# Reworking a nanobody's contacts with Cas2

An arginine on a helix of the target, the CRISPR-associated endoribonuclease Cas2 from Pseudomonadota, lay amid several side chains of the starting nanobody (VHH). All structures and outcomes here were computed by prediction, and none was measured in an assay.

Target: MIPQPEILMSVYLIAYDLVEEKKNAQIDYQRLWDELRRLGAHRTQLSTWLINVTNTPQELVEHFRDFVDHNDRIWVTKVFRGERWFVNAMAGTNKWLEANPPEPR

Starting nanobody: QVKLQESGGGLVQPGGSLRLSCASSVPLSNINVAGWYRQAPGKQRELVAGISGGDDTTYADSVKGRFTISRDDAKNTVFLQMNSLTTEDTAVYYCNALAEVDGLRGLYWGQGTQVTVSS

Predicted structure:
Amino acid sequence: MIPQPEILMSVYLIAYDLVEEKKNAQIDYQRLWDELRRLGAHRTQLSTWLINVTNTPQELVEHFRDFVDHNDRIWVTKVFRGERWFVNAMAGTNKWLEANPPEPR
Amino acid sequence: QVKLQESGGGLVQPGGSLRLSCASSVPLSNINVAGWYRQAPGKQRELVAGISGGDDTTYADSVKGRFTISRDDAKNTVFLQMNSLTTEDTAVYYCNALAEVDGLRGLYWGQGTQVTVSS
């Protein structure tokens, strides 16, 4: 019997650079932040968030690109258990990771 | 696995109304949050209205007071009632949901429904 591939949730790190220099730059960032919060993502650094979903990195990039300007940068990468380390993460990061444990590699 | 199907779009005159439907293949109790997005030609897709499982709603400033998002659990459907339409509301409208089935949470999109407001 050949095992069927399983659909699994993955923890992703989403990092961005909001490069656009506009008069209302904070309002533009607010659109992205509101969407990330609405989807249950957790902010762990000023421009870095964690999300735990079954989607692919491509699906996440394609979704969030609509909340930033065309020249802004977005990077999405999978986080694995035992393959990350941090210091001084924003409050709630350890609690979030306990509720959303990354899968092993 | 989770499927979302939009309907109710069409051609309408300025000042008119339309009601969009987003039918879910799973009970709405499985949906953590749903939203209606729209994309006009040459523009980025934008969130128009959102609704959570606790019935908290949000609206874009451009539609506040004119659009109402709602849900009907018996029909597994999320609705967008659109009143006082203007040509600026012309767009493809998409339903999107964060849904959790059997402990697996994912973001799902519908295929979109065209709304055209023209005199």

Numbering runs sequentially along each chain, not by an antibody scheme. That arginine, the target's Arg38, met the binder's Val33, Ala34, Tyr37 and Leu47. The binder's framework also reached the target's Glu35, His63 and Asp66, while CDR3 ran along the target's Asn52 to Asn55. Each round changed the running best, at first the starting nanobody, and changes were carried forward only where stated.

## Round 1

L98V, G103F and G106D altered CDR3. Leu98 had rested against the target's Leu39, while the glycines had grazed its Met9, Thr54 and Asn55. The variant underperformed heavily in silico. It had no reliable pose, so the cause remained open.

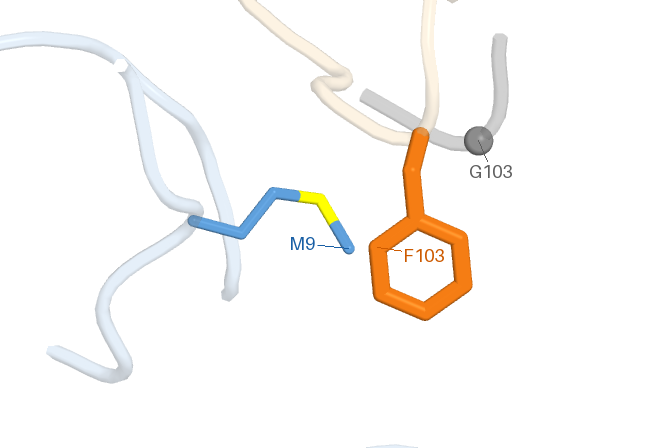
G103F near the target's Met9, overlaid on the earlier pose, with the old side chain gray, the new orange and target residues blue. These views use one predicted model apiece and draw its polar contacts as dashes; a bond that most other predictions lack is treated as absent in the text.

## Round 2

R105Y and L107Y put tyrosines into CDR3. Arg105 had hydrogen-bonded to the target's Asn52, Thr54 and Asn100; Leu107 had leaned on its Leu39 and His63. The pair was computed to be strongly unfavorable. No dependable pose emerged, perhaps because the rings crowded this closely paired stretch.

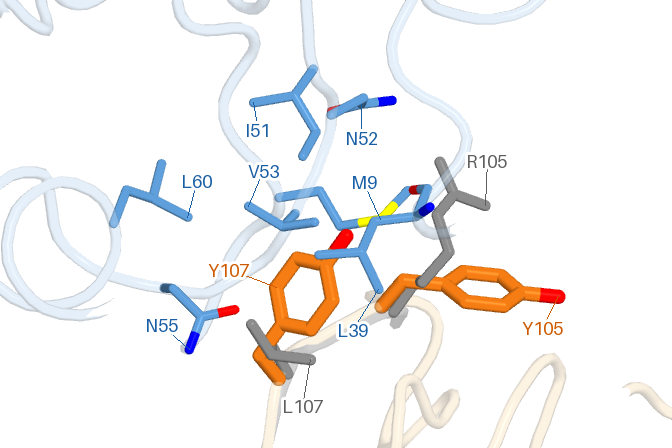
R105Y and L107Y overlaid on the earlier pose, near the target's Met9, Leu39, Asn52 and Asn55.

## Round 3

L104F, G106M and L107V replaced Leu104, which had touched the target's Ile7 and Thr54, along with Gly106 and Leu107, both beside its Asn55. In silico, the design fell far short of the running best. Its placement was too uncertain to show why.

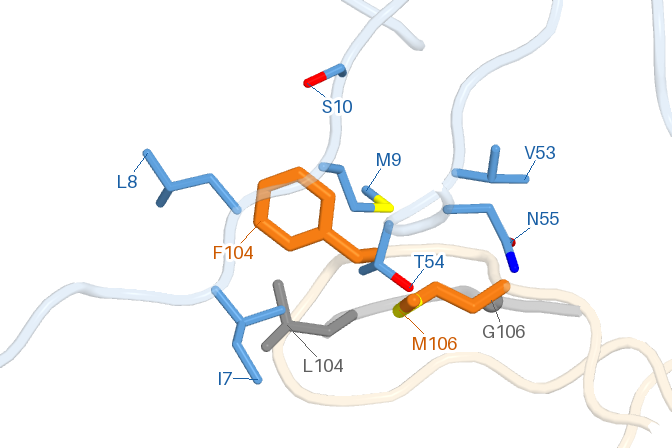
L104F and G106M overlaid on the earlier pose, near the target's Ile7, Thr54 and Asn55.

## Round 4

N96Q, G103L and L104I came next. Asn96 had brushed the target's Arg38 and His63, Gly103 its Met9, and Leu104 had lain against its Ile7 and Thr54. The set underperformed in silico. Gln96 hydrogen-bonded to Arg38, Leu103 still only skimmed Met9, and Ile104 traded Ile7 for Met9. The binder also lost Ala34's backbone bond to Arg38 and Leu107's contact with His63, possibly signs of a shifted fit.

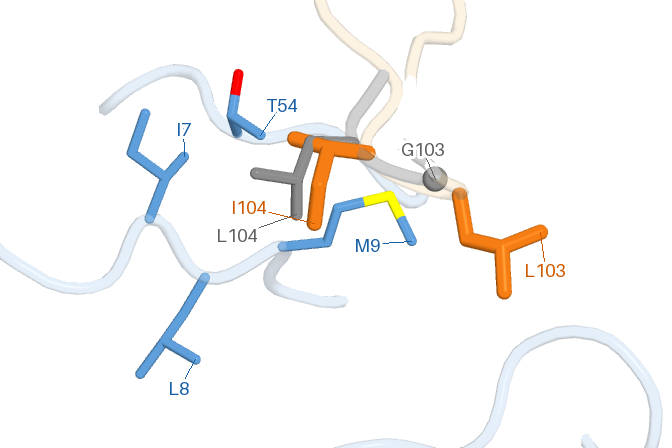
L104I and G103L beside the target's Ile7, Met9 and Thr54.

## Round 5

L104R and L107I exchanged two CDR3 leucines, the first against the target's Ile7 and Thr54, the second against its Leu39 and His63. The pair outperformed the starting design in silico and became the running best.

Arg104 kept contact with Ile7 and hydrogen-bonded to its backbone, as a long chain with a polar tip can. Ile107 retained the backbone bond to the target's Asn55 and now nestled against that residue. A beta-branched side chain may suit this extended stretch, though neither change was isolated. The binder's Ala34 again lost its bond to Arg38, so that bond appeared dispensable.

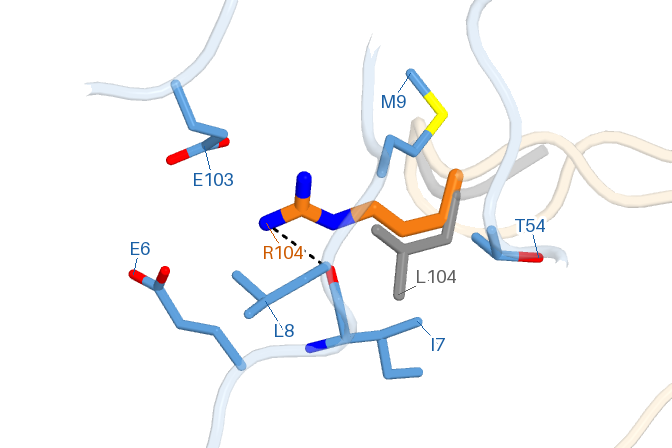
L104R among the target's Ile7, Met9, Thr54 and Glu103.

## Round 6

G35N in CDR1 accompanied R104M and G106K. Gly35 had grazed the target's Arg38, Arg104 had bonded to its Ile7 backbone, and Gly106 had skimmed its Thr54 and Asn55. Together they were computed to be very unfavorable. Methionine cannot donate that side-chain bond, but without a trustworthy pose no single change could be blamed.

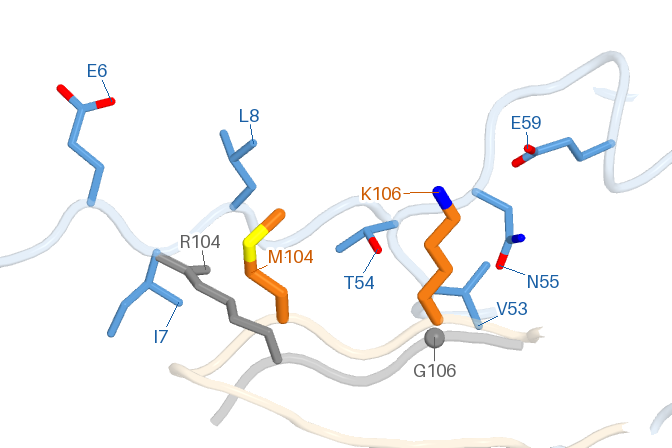
R104M and G106K near the target's Ile7, Thr54 and Asn55.

## Round 7

N32K, R105N and G106K were combined. Asn32 in CDR1 had no lasting partner, Arg105 had bonded to the target's Asn52, Thr54 and Asn100, and Gly106 had brushed its Thr54 and Asn55. This combination was computed to be favorable and was carried forward as the running best.

Asn105 gave up Asn100 but preserved the backbone pairing with Thr54 and the bond to Asn52's backbone, and added contact with the target's Val53. Lys106 lay against Asn55, while Lys32 stayed unengaged. The binder's Arg104 left the Ile7 backbone, settled on Thr54 and formed a salt bridge with the target's Glu103. The compact amide and the lysine's long stem plausibly fitted this target loop more closely, although the credit could not be divided.

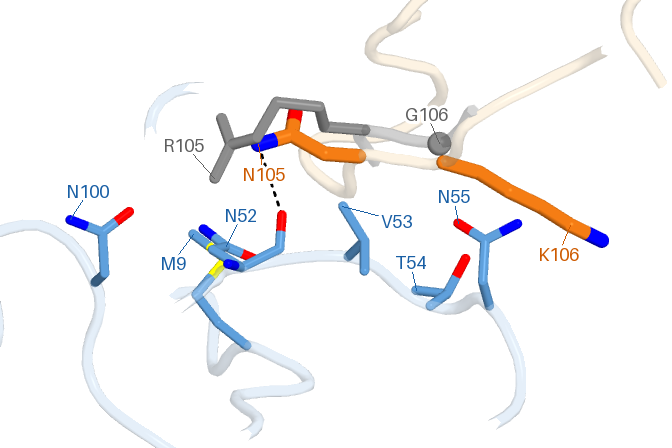
R105N and G106K along the target's Asn52, Val53, Thr54 and Asn55.

## Round 8

N96R, L98Y and G103N enlarged CDR3 residues. Asn96 had by now been hydrogen-bonding to the target's Arg38, Leu98 had met its Leu39, and Gly103 had grazed its Ile7 and Met9. The variant underperformed sharply in silico. No convincing pose was found; repulsion between Arg96 and Arg38 was one possible reason.

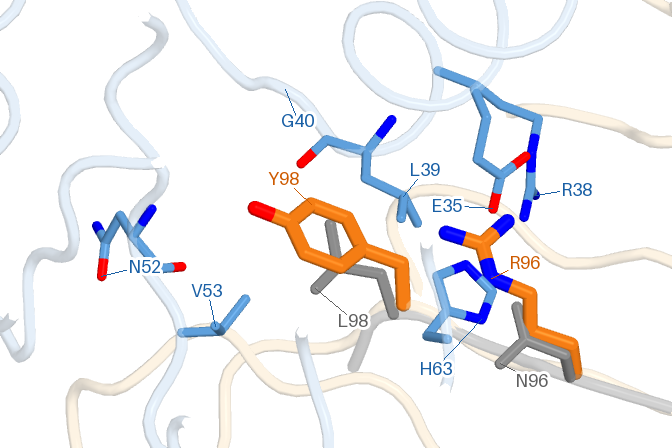
N96R and L98Y overlaid on the earlier pose, near the target's Glu35, Arg38 and Leu39.

## Round 9

V33Y replaced a CDR1 valine lying on the target's Arg38, and R104L removed the arginine paired with its Glu103. The computed effect was large and unfavorable. Tyr33 still met Arg38, and Leu104 returned to the target's Ile7 and Thr54 without the salt bridge. Either the ring's bulk or the exchange at 104 might have contributed.

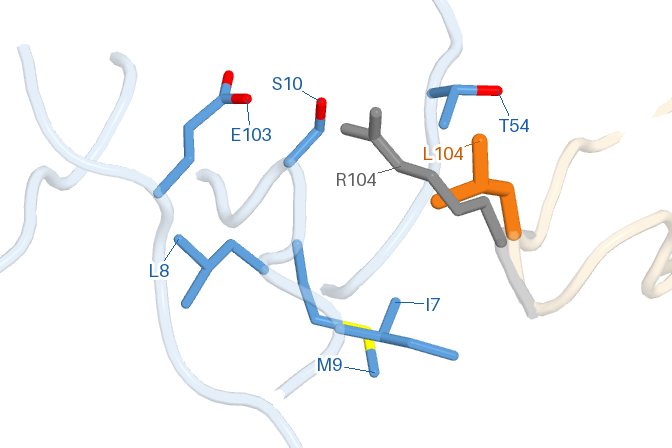
R104L near the target's Ile7, Thr54 and Glu103.

## Round 10

G103A, N105Y and K106F changed residues that had, respectively, brushed the target's Ile7 and Met9, paired with its Asn52 to Thr54, and rested on its Asn55. The design underperformed by a wide margin in silico. Ala103 touched Ile7. Tyr105 kept the Thr54 pairing but lost the Asn52 backbone bond and the Val53 contact, and Phe106 took up contact with Thr54 as the binder's Arg104 left it. Adjacent rings may have spoiled the close fit.

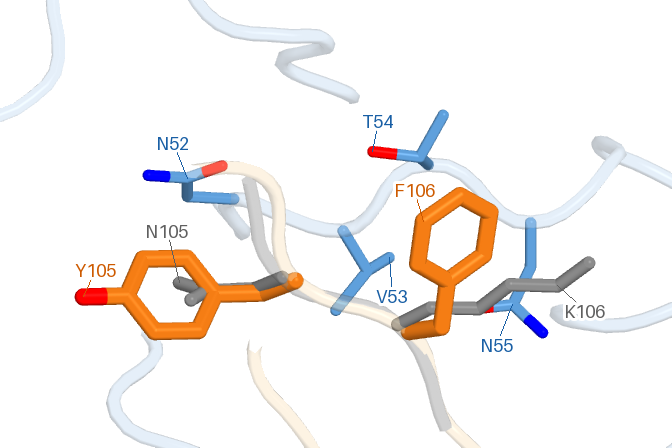
N105Y and K106F beside the target's Asn52, Val53, Thr54 and Asn55.

## Round 11

V33A and G35S altered the CDR1 residues facing the target's Arg38, while R104Q replaced the partner of its Glu103. This proved highly unfavorable in the computation. Ser35 gained a hydrogen bond to Arg38, but Ala33 scarcely reached it, and Gln104 kept only the target's Thr54. Thinner nonpolar cover over Arg38 may have outweighed the new bond.

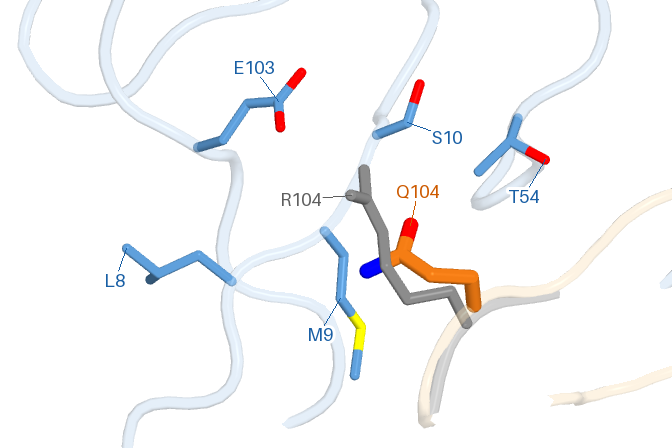
R104Q near the target's Thr54 and Glu103.

## Round 12

R104G removed the side chain meeting the target's Thr54 and Glu103, and I107L replaced the one against its Val53 and Asn55. In silico, the pair underperformed badly. Gly104 hardly touched Thr54, Leu107 turned back to the target's Leu39 and His63, and the binder's Arg45 gained a salt bridge to its Asp66. A floppier loop or weaker support along Val53 and Asn55 could account for the drop.

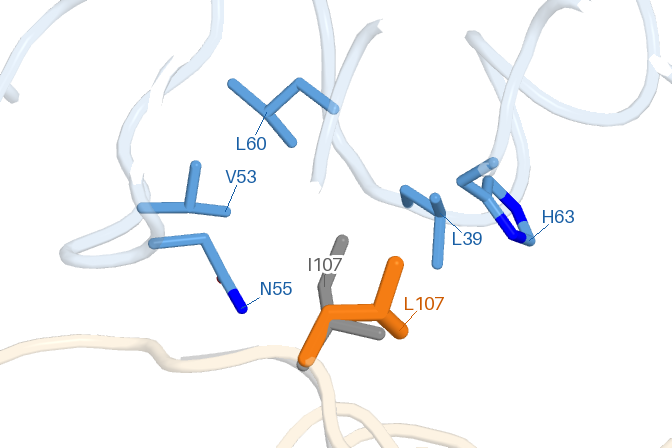
I107L among the target's Leu39, Val53, Asn55 and His63.

## Round 13

L98E, N105G and K106H replaced the binder's contacts with the target's Leu39, Asn52 to Thr54, and Asn55. They were computed to be deeply unfavorable. The pose was unresolved, though a charge beside nonpolar Leu39 and a flexible glycine in the paired stretch were both plausible liabilities.

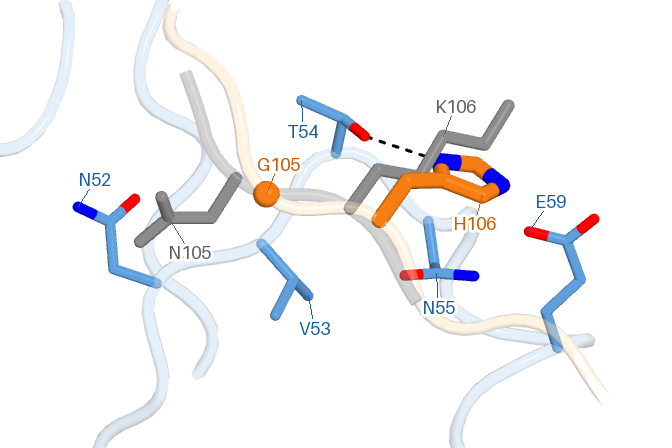
K106H and N105G near the target's Asn52, Thr54 and Asn55.

## Round 14

G103A and R104A replaced the glycine skimming the target's Ile7 and Met9 and the arginine engaging its Thr54 and Glu103. The variant roughly matched the running best in silico and was not adopted. The alanines only grazed Ile7 and Thr54. The salt bridge thus seemed inessential, at least alongside Ala103, and its loss alone was a poor explanation for rounds 9, 11 and 12.

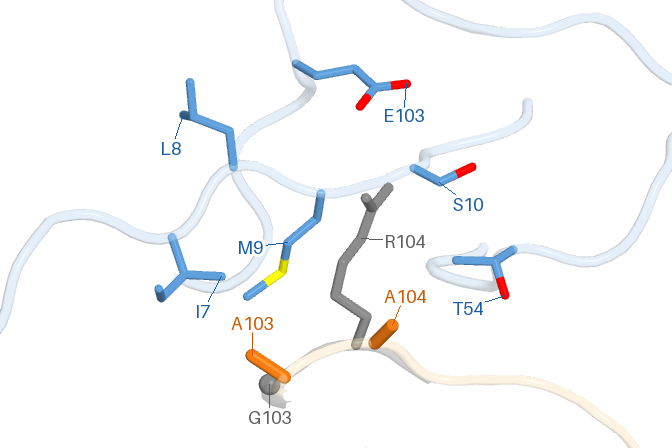
R104A and G103A near the target's Ile7, Thr54 and Glu103.

## Round 15

L98M, N105L and I107W changed the residues against the target's Leu39, Asn52 to Thr54, and Val53 and Asn55. The trio greatly underperformed in silico. It yielded no credible pose; leucine lacks asparagine's hydrogen-bonding amide, and tryptophan may have been too large.

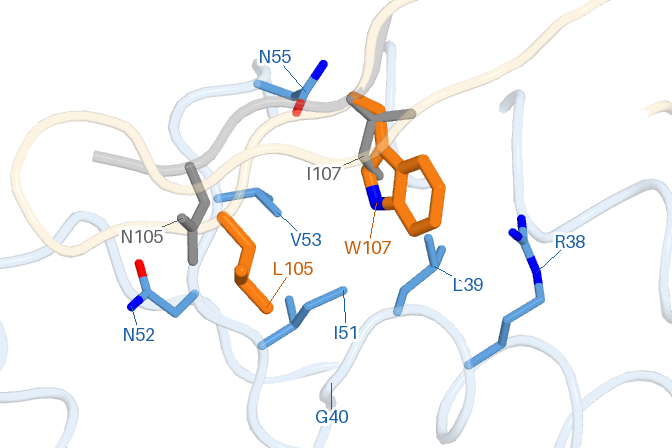
I107W and N105L overlaid on the earlier pose, near the target's Leu39, Asn52, Val53 and Asn55.

## Round 16

G35A, N96T and G103V were made together. Gly35 had grazed the target's Arg38, Asn96 had hydrogen-bonded to it, and Gly103 had brushed the target's Ile7 and Met9. The result was computed to be unfavorable. Val103 packed against Ile7, but Ala35 and Thr96 only skimmed Arg38, and the binder's Val33 lost its hold there. Looser contact around that arginine was a likely cost.

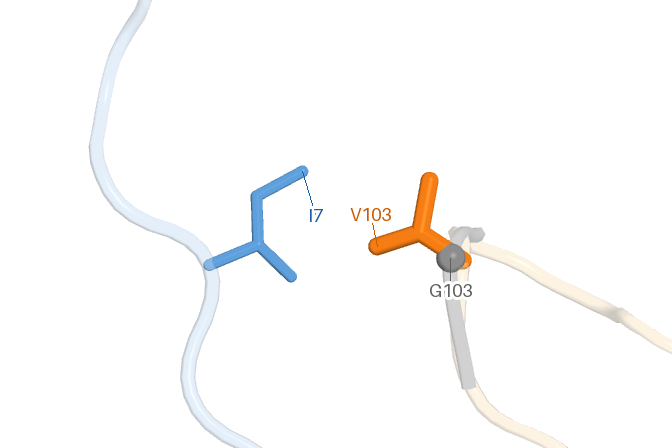
G103V beside the target's Ile7.

## What the predictions favor

The best design overall came from round 7 and carried N32K, L104R, R105N, G106K and L107I. It far outperformed the start in silico, with a confidently predicted interface.

Final nanobody: QVKLQESGGGLVQPGGSLRLSCASSVPLSNIKVAGWYRQAPGKQRELVAGISGGDDTTYADSVKGRFTISRDDAKNTVFLQMNSLTTEDTAVYYCNALAEVDGRNKIYWGQGTQVTVSS

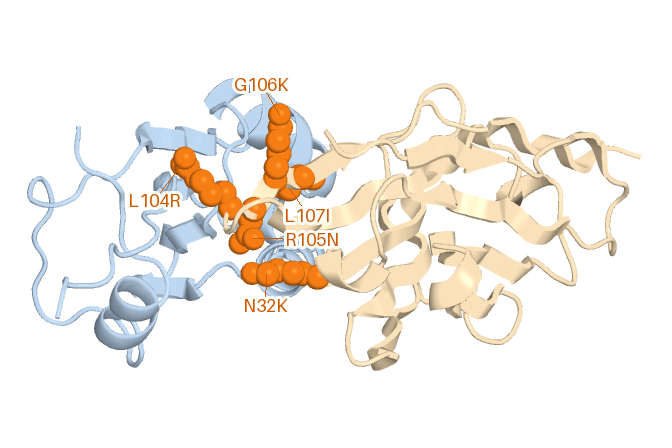
The final complex, with the target pale blue, the binder pale orange and side chains differing from the start as orange spheres.

On the target's helices, the predictions favored surrounding Arg38 with the binder's nonpolar Val33 and Leu47 and hydrogen-bonding Tyr37 and Asn96, and placing Leu98 against Leu39. The binder's Gln44, Arg45 and Trp109, never varied, covered the target's His63 to Val68 region.

Along the target's Asn52 to Asn55, they favored backbone pairing supported by a compact amide at binder position 105, lysine at 106 and isoleucine at 107. Position 104 accepted arginine or, alongside Ala103, alanine.

Variants with aromatic rings in CDR3 positions 98 to 107, or with replacements for Val33, Gly35, Asn96 or Leu98, all underperformed in silico. Those changes always came with others, so they are patterns to avoid rather than individually established faults.